The target is the HD-GYP domain-containing protein from Terrabacteria group bacterium ANGP1, possibly a single domain of it: MKAVRHHHERYDGMGYPDGLRGEQIPLGARILAVADTFDAMTSERPYRAAMSDEAACAEIERCKGTQFDPEVADAFLRTRKSVSVVA
The binder is a nanobody of 122 residues, and this was its starting sequence: QVQLQESGGGLVQPGGSLTLSCAASGYTERILLMGWFRQAPGKENEGVAAINVKYGFATYADSVKGRFTISRDNAKDTVYLRMNSLKPEDTAIYYCASLARNLETGEREWYWGQGTQVTVSS

This is the structural model for those sequences.
């Protein structure tokens, strides 16, 4: 329930709806924040071309500690390195 | 709908270990997250650990970091919570939960298991 409500919260507290920060943000919301953002950046849209996986990962790295929980972002980024190695 | 079945709870001494399992069935193709929540007597429900199904990354409550590990077996639609160095404050009913899209509405909804008791006591 709360993960959906708060997945637009930012780790630095500048998000919505409640302005939650850090560990106040439900665990599921912190995961959704990273995954949904990556999917949005890598998905083609009517008015915007999809970013490459590499560019999207660089943006997530840049936003650690501000938009994203740094531990969650790092965990996500490790999965992308594993996919690159396997491929 | 998604159905969730927990197992693996029990009584353990402080410092001990348990592994909880949660098997998902039904319309599992729409699952976005799986996780564990717990409720101790007289306290609110608390998120413990969660894993993203598509990308396989996880997060943990501060109180369990370094002690608990969530993992997923994609072939069996099953998640595990390996709990080490258990403390009396970990005593709770542990619920498996899944965030999934409802097949009829497409909306994200939470589905819950029935819970399994973990008791950490001397």

Residues in both chains are numbered sequentially along the sequences shown. The structures and the binding outcomes described here all came from computer prediction; none was measured in a laboratory.

HD-GYP domains are best known for breaking down the bacterial messenger cyclic di-GMP. The site on the target combines a greasy helical surface (Leu27, Ile31, Leu32, Val34, Ala35, Phe38, Val72, Ala75 and Phe76) with acidic residues at its edges (Glu23, Asp36, Asp39 and Glu71) and a flexible N-terminal stretch, Met1 to Val4. In the starting model, the binder's CDR2 lay over the helices. Its Phe57 sat among Ile31, Val34, Ala35, Val72, Ala75 and Phe76, while its Tyr55 and Lys54 both engaged Asp39. CDR1 contributed Leu33 against Leu32, and CDR3 reached Asp36 and the N-terminus.

The first candidate carried two CDR2 changes, Lys54Arg and Phe57Asn. Lys54 had formed a salt bridge with target Asp39, and Phe57 had filled the greasy patch. If the binder is given this pair, it will likely bind the target far worse. The starting design stayed the parent. The model could not place either new side chain with confidence. Arginine keeps the positive charge, so the likelier problem is a polar asparagine facing a nonpolar surface, though the pair was never separated.

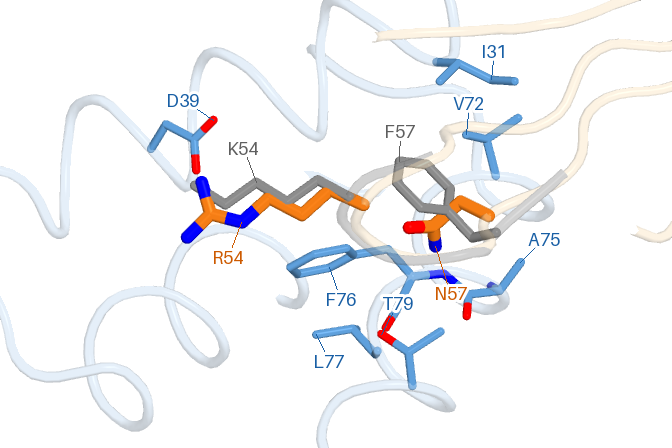
Lys54Arg and Phe57Asn laid onto the earlier design's pose, with the old side chains in gray, the new ones in orange and target residues including Ile31, Asp39, Val72 and Phe76 in blue. In every panel, a dashed line is a polar contact in that particular model; the text follows the consensus of the predictions, so the two can differ.

The second candidate combined Ala50Pro, Tyr55Phe and Phe57His, all in CDR2. Ala50 had only brushed target Ile31, whereas Tyr55 packed against Ala35, Phe38, Asp39 and Phe76 and hydrogen-bonded to Asp39. Phe57 was in its greasy patch. Effect on predicted affinity of the three together: strongly detrimental. The parent was unchanged, and the modelled interface was again unreliable. Tyr55Phe removes the hydroxyl and Phe57His brings in polarity, and either could have hurt; the candidate cannot say which mattered.

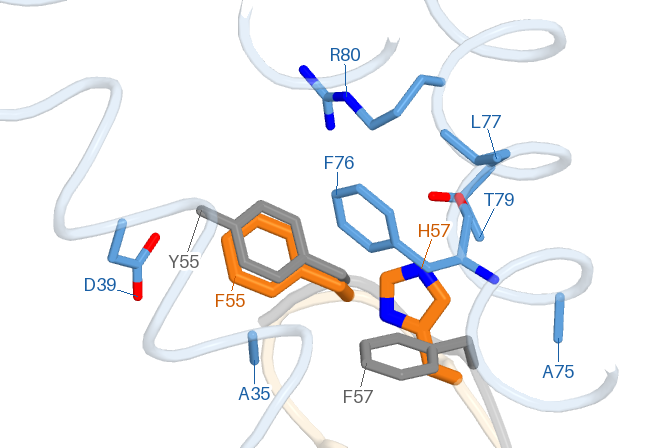
Tyr55Phe and Phe57His laid onto the earlier design's pose, near target residues Ala35, Asp39, Ala75 and Phe76.

Next came Leu33Phe in CDR1 with Phe57Met and Thr59Asn in CDR2. Leu33 had rested on target Leu32, Phe57 on the greasy patch, and Thr59 on Leu27, Ile31 and Val72. Bottom line on this trio: far poorer predicted binding, and the parent stood. No dependable contacts emerged for the new residues. Methionine is nonpolar but not aromatic, so loss of the flat ring is one plausible cause, with the other two changes equally open to blame.

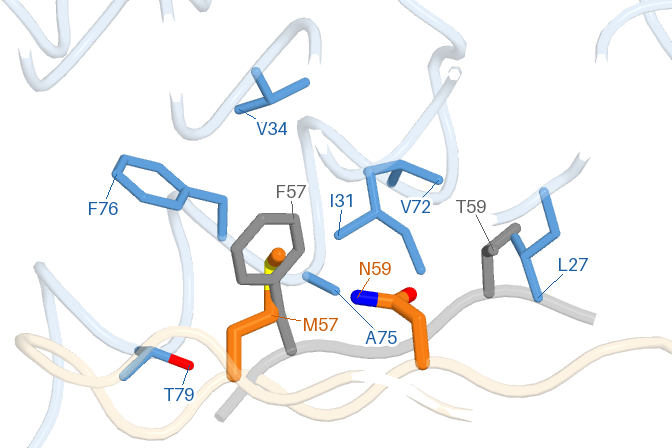
Phe57Met and Thr59Asn, near target residues Leu27, Ile31, Val72 and Phe76.

The fourth candidate changed Leu32Asp in CDR1 and Glu109Tyr and Trp110Tyr in CDR3. Leu32 and Glu109 had no steady contact with the target, while Trp110 lay against Met1 and Ala3. This variant's engagement with the target likely intensifies, and it became the new parent. Tyr109 now packed against target Lys2, Tyr110 kept Ala3, and binder Arg108 gained a contact with Leu32. Exchanging an acid for an aromatic ring beside the N-terminus probably added useful surface, but the three changes were not tested apart.

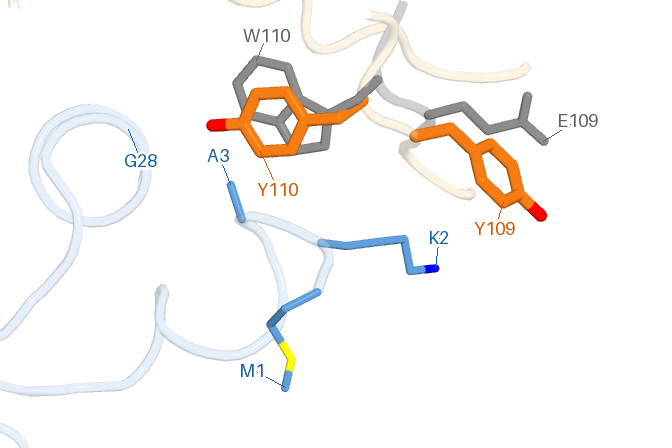
Trp110Tyr and Glu109Tyr, near target residues Met1, Lys2, Ala3 and Gly28.

On that parent, a candidate paired Leu33Asn with Tyr55Gln. Leu33 was now touching target Gly28, Ile31 and Leu32; Tyr55 held Ala35, Phe38, Asp39, Phe76 and Arg80, along with its hydrogen bond to Asp39. If the binder is given both changes, it will likely bind the target far worse. The parent was kept. Neither new residue was placed reliably. Both changes put polar, non-aromatic side chains where the target is largely nonpolar, which probably weakened the packing.

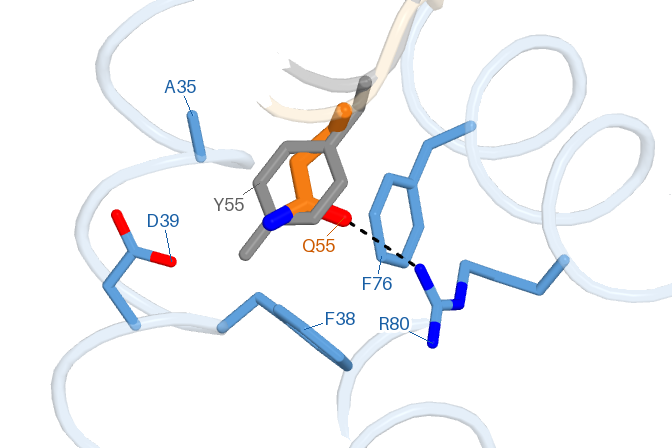
Tyr55Gln, near target residues Ala35, Phe38, Asp39, Phe76 and Arg80.

The following candidate carried Leu33Phe and Leu99Val, in CDR1 and CDR3. Leu33 packed against target Gly28, Ile31 and Leu32, and Leu99 against Leu32. Effect on predicted affinity: strongly detrimental, so the parent held. The model gave no trustworthy placement for either. Both replacements stay nonpolar, so any explanation must rest on size: phenylalanine is larger than leucine and valine smaller, and one or both may have fitted poorly.

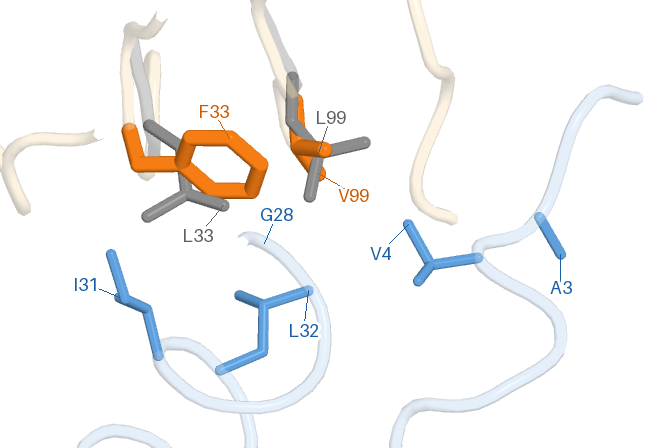
Leu33Phe and Leu99Val, near target residues Val4, Gly28, Ile31 and Leu32.

Then came Asn52Gly in CDR2 with Leu99Met and Arg108Lys in CDR3. Asn52 had leaned on target Ile31, Leu99 on Leu32, and Arg108 had packed on Leu32 while forming a salt bridge with Asp36. Bottom line on the three: far poorer predicted binding, with no change of parent. Their new contacts could not be modelled confidently. Lysine preserves the positive charge, so charge loss does not account for the result, and the contacts do not show which change was responsible.

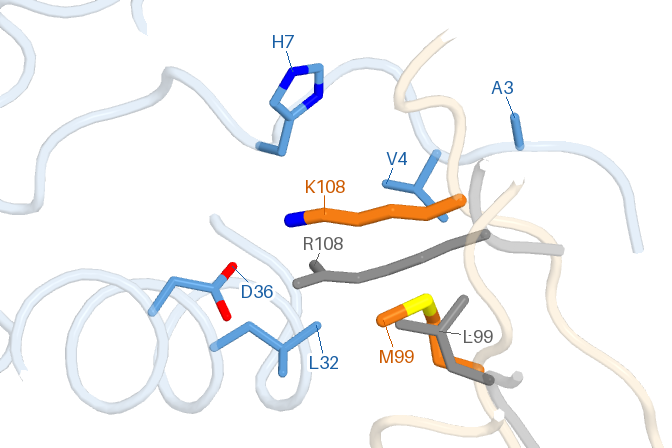
Arg108Lys and Leu99Met, near target residues Ala3, Val4, Leu32 and Asp36.

Another CDR2 set followed: Ile51Leu, Tyr55Trp and Phe57Tyr. Ile51 merely grazed target Ile31; Tyr55 and Phe57 still held the Asp39 and greasy-patch contacts described above. The variant's engagement with the target likely fades, and severely. The parent remained. Once more, the model found no settled arrangement. Both large replacements are aromatic, so a ring alone seems insufficient: tryptophan lacks tyrosine's hydroxyl, and tyrosine puts a hydroxyl into Phe57's nonpolar surroundings.

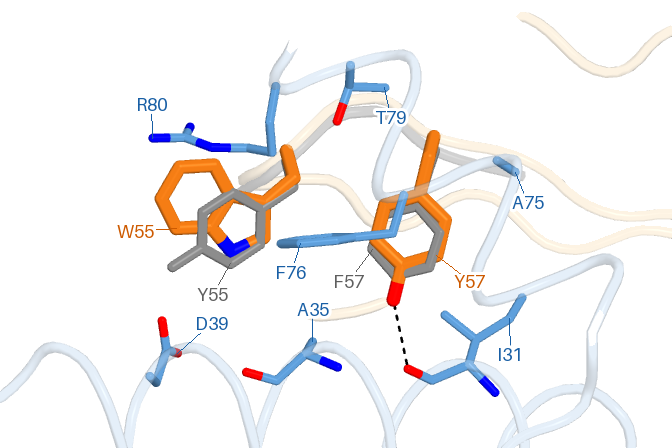
Phe57Tyr and Tyr55Trp, near target residues Ile31, Ala35, Asp39, Ala75 and Phe76.

The next candidate joined Tyr55Ile to Leu99Pro. Tyr55 offered its ring and its hydrogen bond to target Asp39, and Leu99 packed on Leu32. If the binder is given this pair, it will likely bind the target far worse, and the parent was retained. The modelled contacts were not dependable. Isoleucine supplies neither an aromatic ring nor a hydroxyl, while proline stiffens the backbone; their separate effects are unknown.

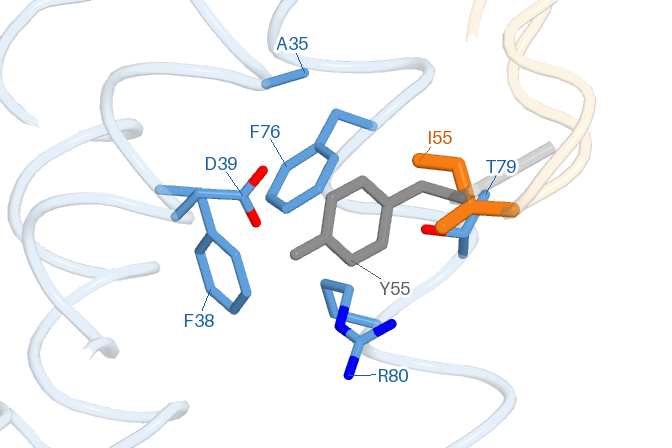
Tyr55Ile laid onto the earlier design's pose, near target residues Ala35, Phe38, Asp39 and Phe76.

A single change, Asn52Ser, was then made in CDR2, where Asn52 packed against target Ile31. Effect on predicted affinity: beneficial, and the candidate became the parent. Ser52 only just reached Ile31. The gain therefore did not come from added contact at this position. One possibility is that the smaller side chain leaves less polar bulk against a nonpolar residue.

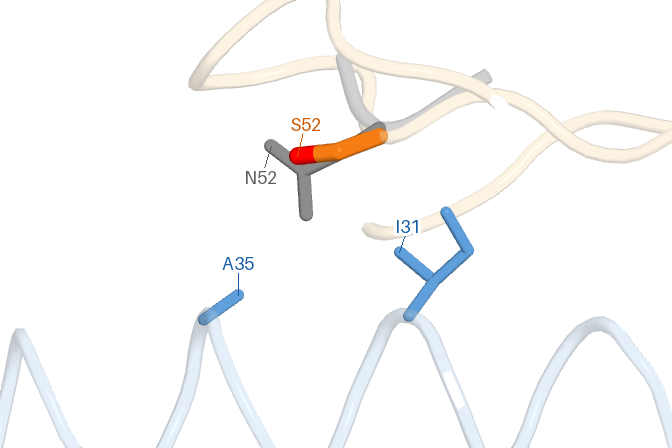
Asn52Ser, near target residues Ile31 and Ala35.

Two CDR1 changes came next, Glu29Asp and Leu33Val. Glu29 had no steady target contact; Leu33 packed against Gly28, Ile31 and Leu32. Bottom line on the pair: improved predicted binding, and a new parent. Val33 kept Ile31 and Leu32 but gave up Gly28, which Leu99 now covered. Binder Glu107 gained a contact with target Ala3, and the backbone of Arg108 formed a hydrogen bond with the backbone of Val4, although Tyr110 lost Ala3. A smaller nonpolar residue at 33 may have let CDR3 settle closer, but Glu29Asp cannot be excluded as a contributor.

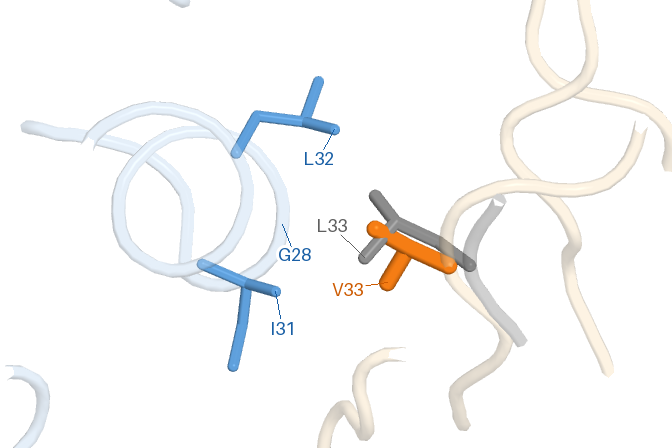
Leu33Val, near target residues Gly28, Ile31 and Leu32.

Leu103Pro was then tried alone, at a CDR3 position with no steady target contact. This variant's engagement with the target likely remains steady, and the parent was not replaced. Pro103 made no steady contact either, and the only loss was Glu107 against target Ala3. A residue facing away from the target would be expected to have little direct effect.

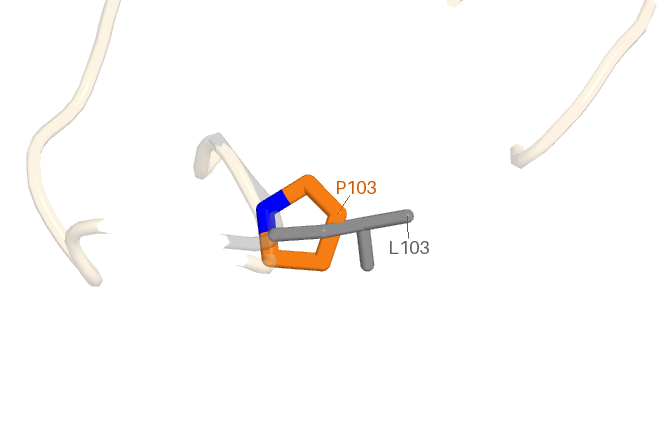
Leu103Pro, with no target residue close enough to be drawn.

Back in CDR2, a candidate combined Ser52Val and Ala58Ile. Ser52 lightly touched target Ile31, and Ala58 lightly touched Ile31 and Ala75. If the binder is given both, it will likely bind the target far worse; the parent stayed. Val52 grazed Ile31 and Ala35, and Ile58 only Ala75. Tyr110 gained a backbone hydrogen bond with target Lys2, but Val33 lost Ile31 and Leu32, and Ala50 lost Leu27. The added bulk may have disturbed the neighboring packing.

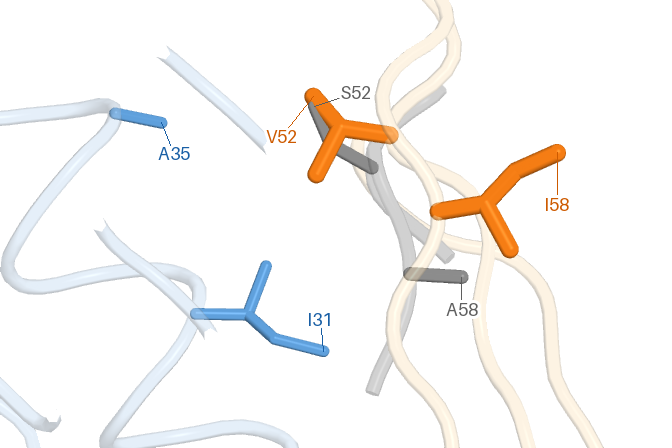
Ser52Val and Ala58Ile, near target residues Ile31 and Ala35.

Tyr111Ser tested one CDR3 position alone, where Tyr111 packed against target Met1. Effect on predicted affinity: detrimental, so the parent was kept. Ser111 had no steady target contact. Also gone were Leu99 on Gly28, Glu107 on Ala3, and the backbone hydrogen bond between Arg108 and Val4. Serine is small and not aromatic, and probably could not replace the tyrosine's surface against Met1.

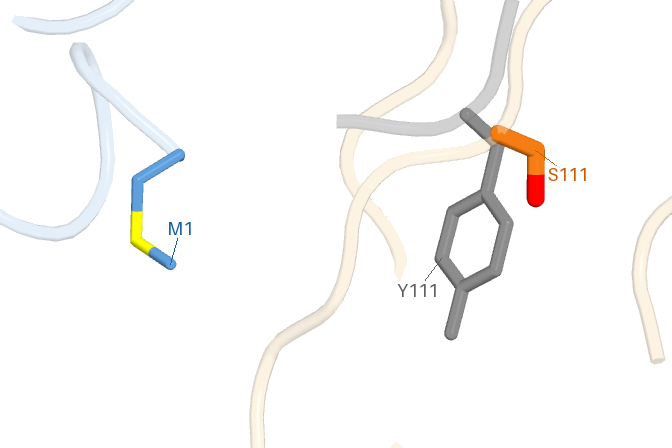
Tyr111Ser, near target residue Met1.

Three CDR3 changes were then combined: Leu99Ile, Asn102Asp and Leu103Pro. Leu99 touched target Val4, Gly28 and Leu32, while Asn102 and Leu103 had no steady contacts. Bottom line on the set: improved predicted binding, and the parent was replaced. Ile99 kept all three of Leu99's contacts, and the other two positions still had none. Tyr110 gained a backbone hydrogen bond with Lys2, while Glu107 lost Ala3. Isoleucine preserves the nonpolar character at 99, but the contacts do not show which change brought the gain.

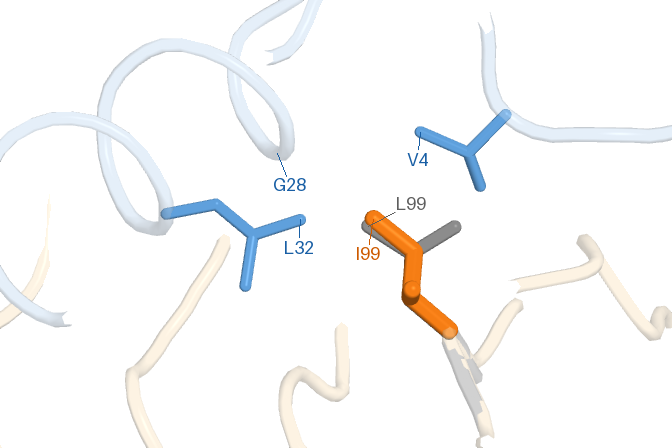
Leu99Ile, near target residues Val4, Gly28 and Leu32.

Another CDR3 candidate carried Tyr109His and Tyr110Ile. Tyr109 packed against target Met1, Lys2 and Ala3; Tyr110 packed on Val4 and made the backbone hydrogen bond with Lys2. The variant's engagement with the target likely fades, and the parent stood. His109 only skimmed Val4, and Ile110 moved to Met1 without that hydrogen bond. Ile99 lost Val4, Arg108 its backbone hydrogen bond with Val4, and Tyr111 its Met1 contact. Replacing two tyrosines probably cost the loop aromatic surface along the N-terminus.

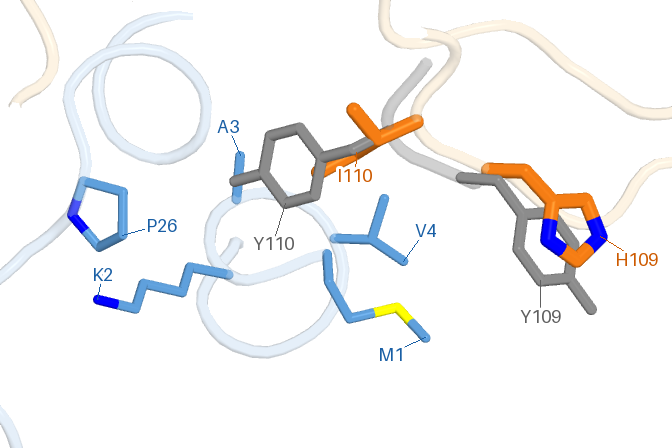
Tyr110Ile and Tyr109His, near target residues Met1, Lys2, Ala3 and Val4.

The best design overall was thus the candidate that introduced Leu99Ile, Asn102Asp and Leu103Pro, predicted to bind far better than the starting nanobody: QVQLQESGGGLVQPGGSLTLSCAASGYTDRIDVMGWFRQAPGKENEGVAAISVKYGFATYADSVKGRFTISRDNAKDTVYLRMNSLKPEDTAIYYCASIARDPETGERYYYWGQGTQVTVSS

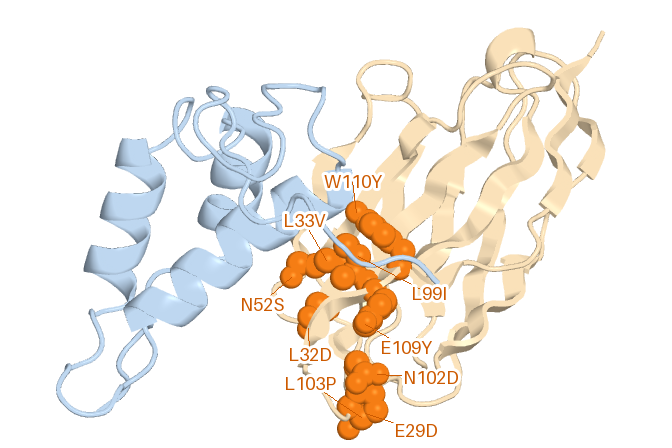
The whole final complex, with the target in pale blue, the binder in pale orange and the side chains that differ from the start as orange spheres.

What the predictions favor is a nonpolar, aromatic CDR2 center held by charged and hydrogen-bonding contacts around it. Position 57 appears to want phenylalanine: asparagine, histidine, methionine and tyrosine all appeared in far weaker candidates, though always with other changes. Position 55 appears to want tyrosine, for its ring and its hydrogen bond to target Asp39; phenylalanine, glutamine, tryptophan and isoleucine fared badly, again never alone. At 52, serine was favored over asparagine in a clean test, whereas glycine and valine came in poor combinations.

Nonpolar side chains of moderate size suit 33 and 99, where valine and isoleucine, respectively, sit in the best design. Phenylalanine or asparagine at 33, and valine, methionine or proline at 99, appeared only in losing sets. In CDR3, tyrosines at 109, 110 and 111 line the target's N-terminus; only 111 was tested singly, and serine there was predicted to be worse.

Positive charge belongs opposite the target's acids: Lys54 faces Asp39, Lys65 faces Glu71 and Arg108 faces Asp36. Whether lysine and arginine are interchangeable at 54 or 108 remains unresolved. Binder Asp62 lies near target Glu23 and Glu71, a like-charge pairing worth avoiding in principle, though it was never altered. Above all, avoid polar replacements in the greasy center and extra bulk around 52 and 58.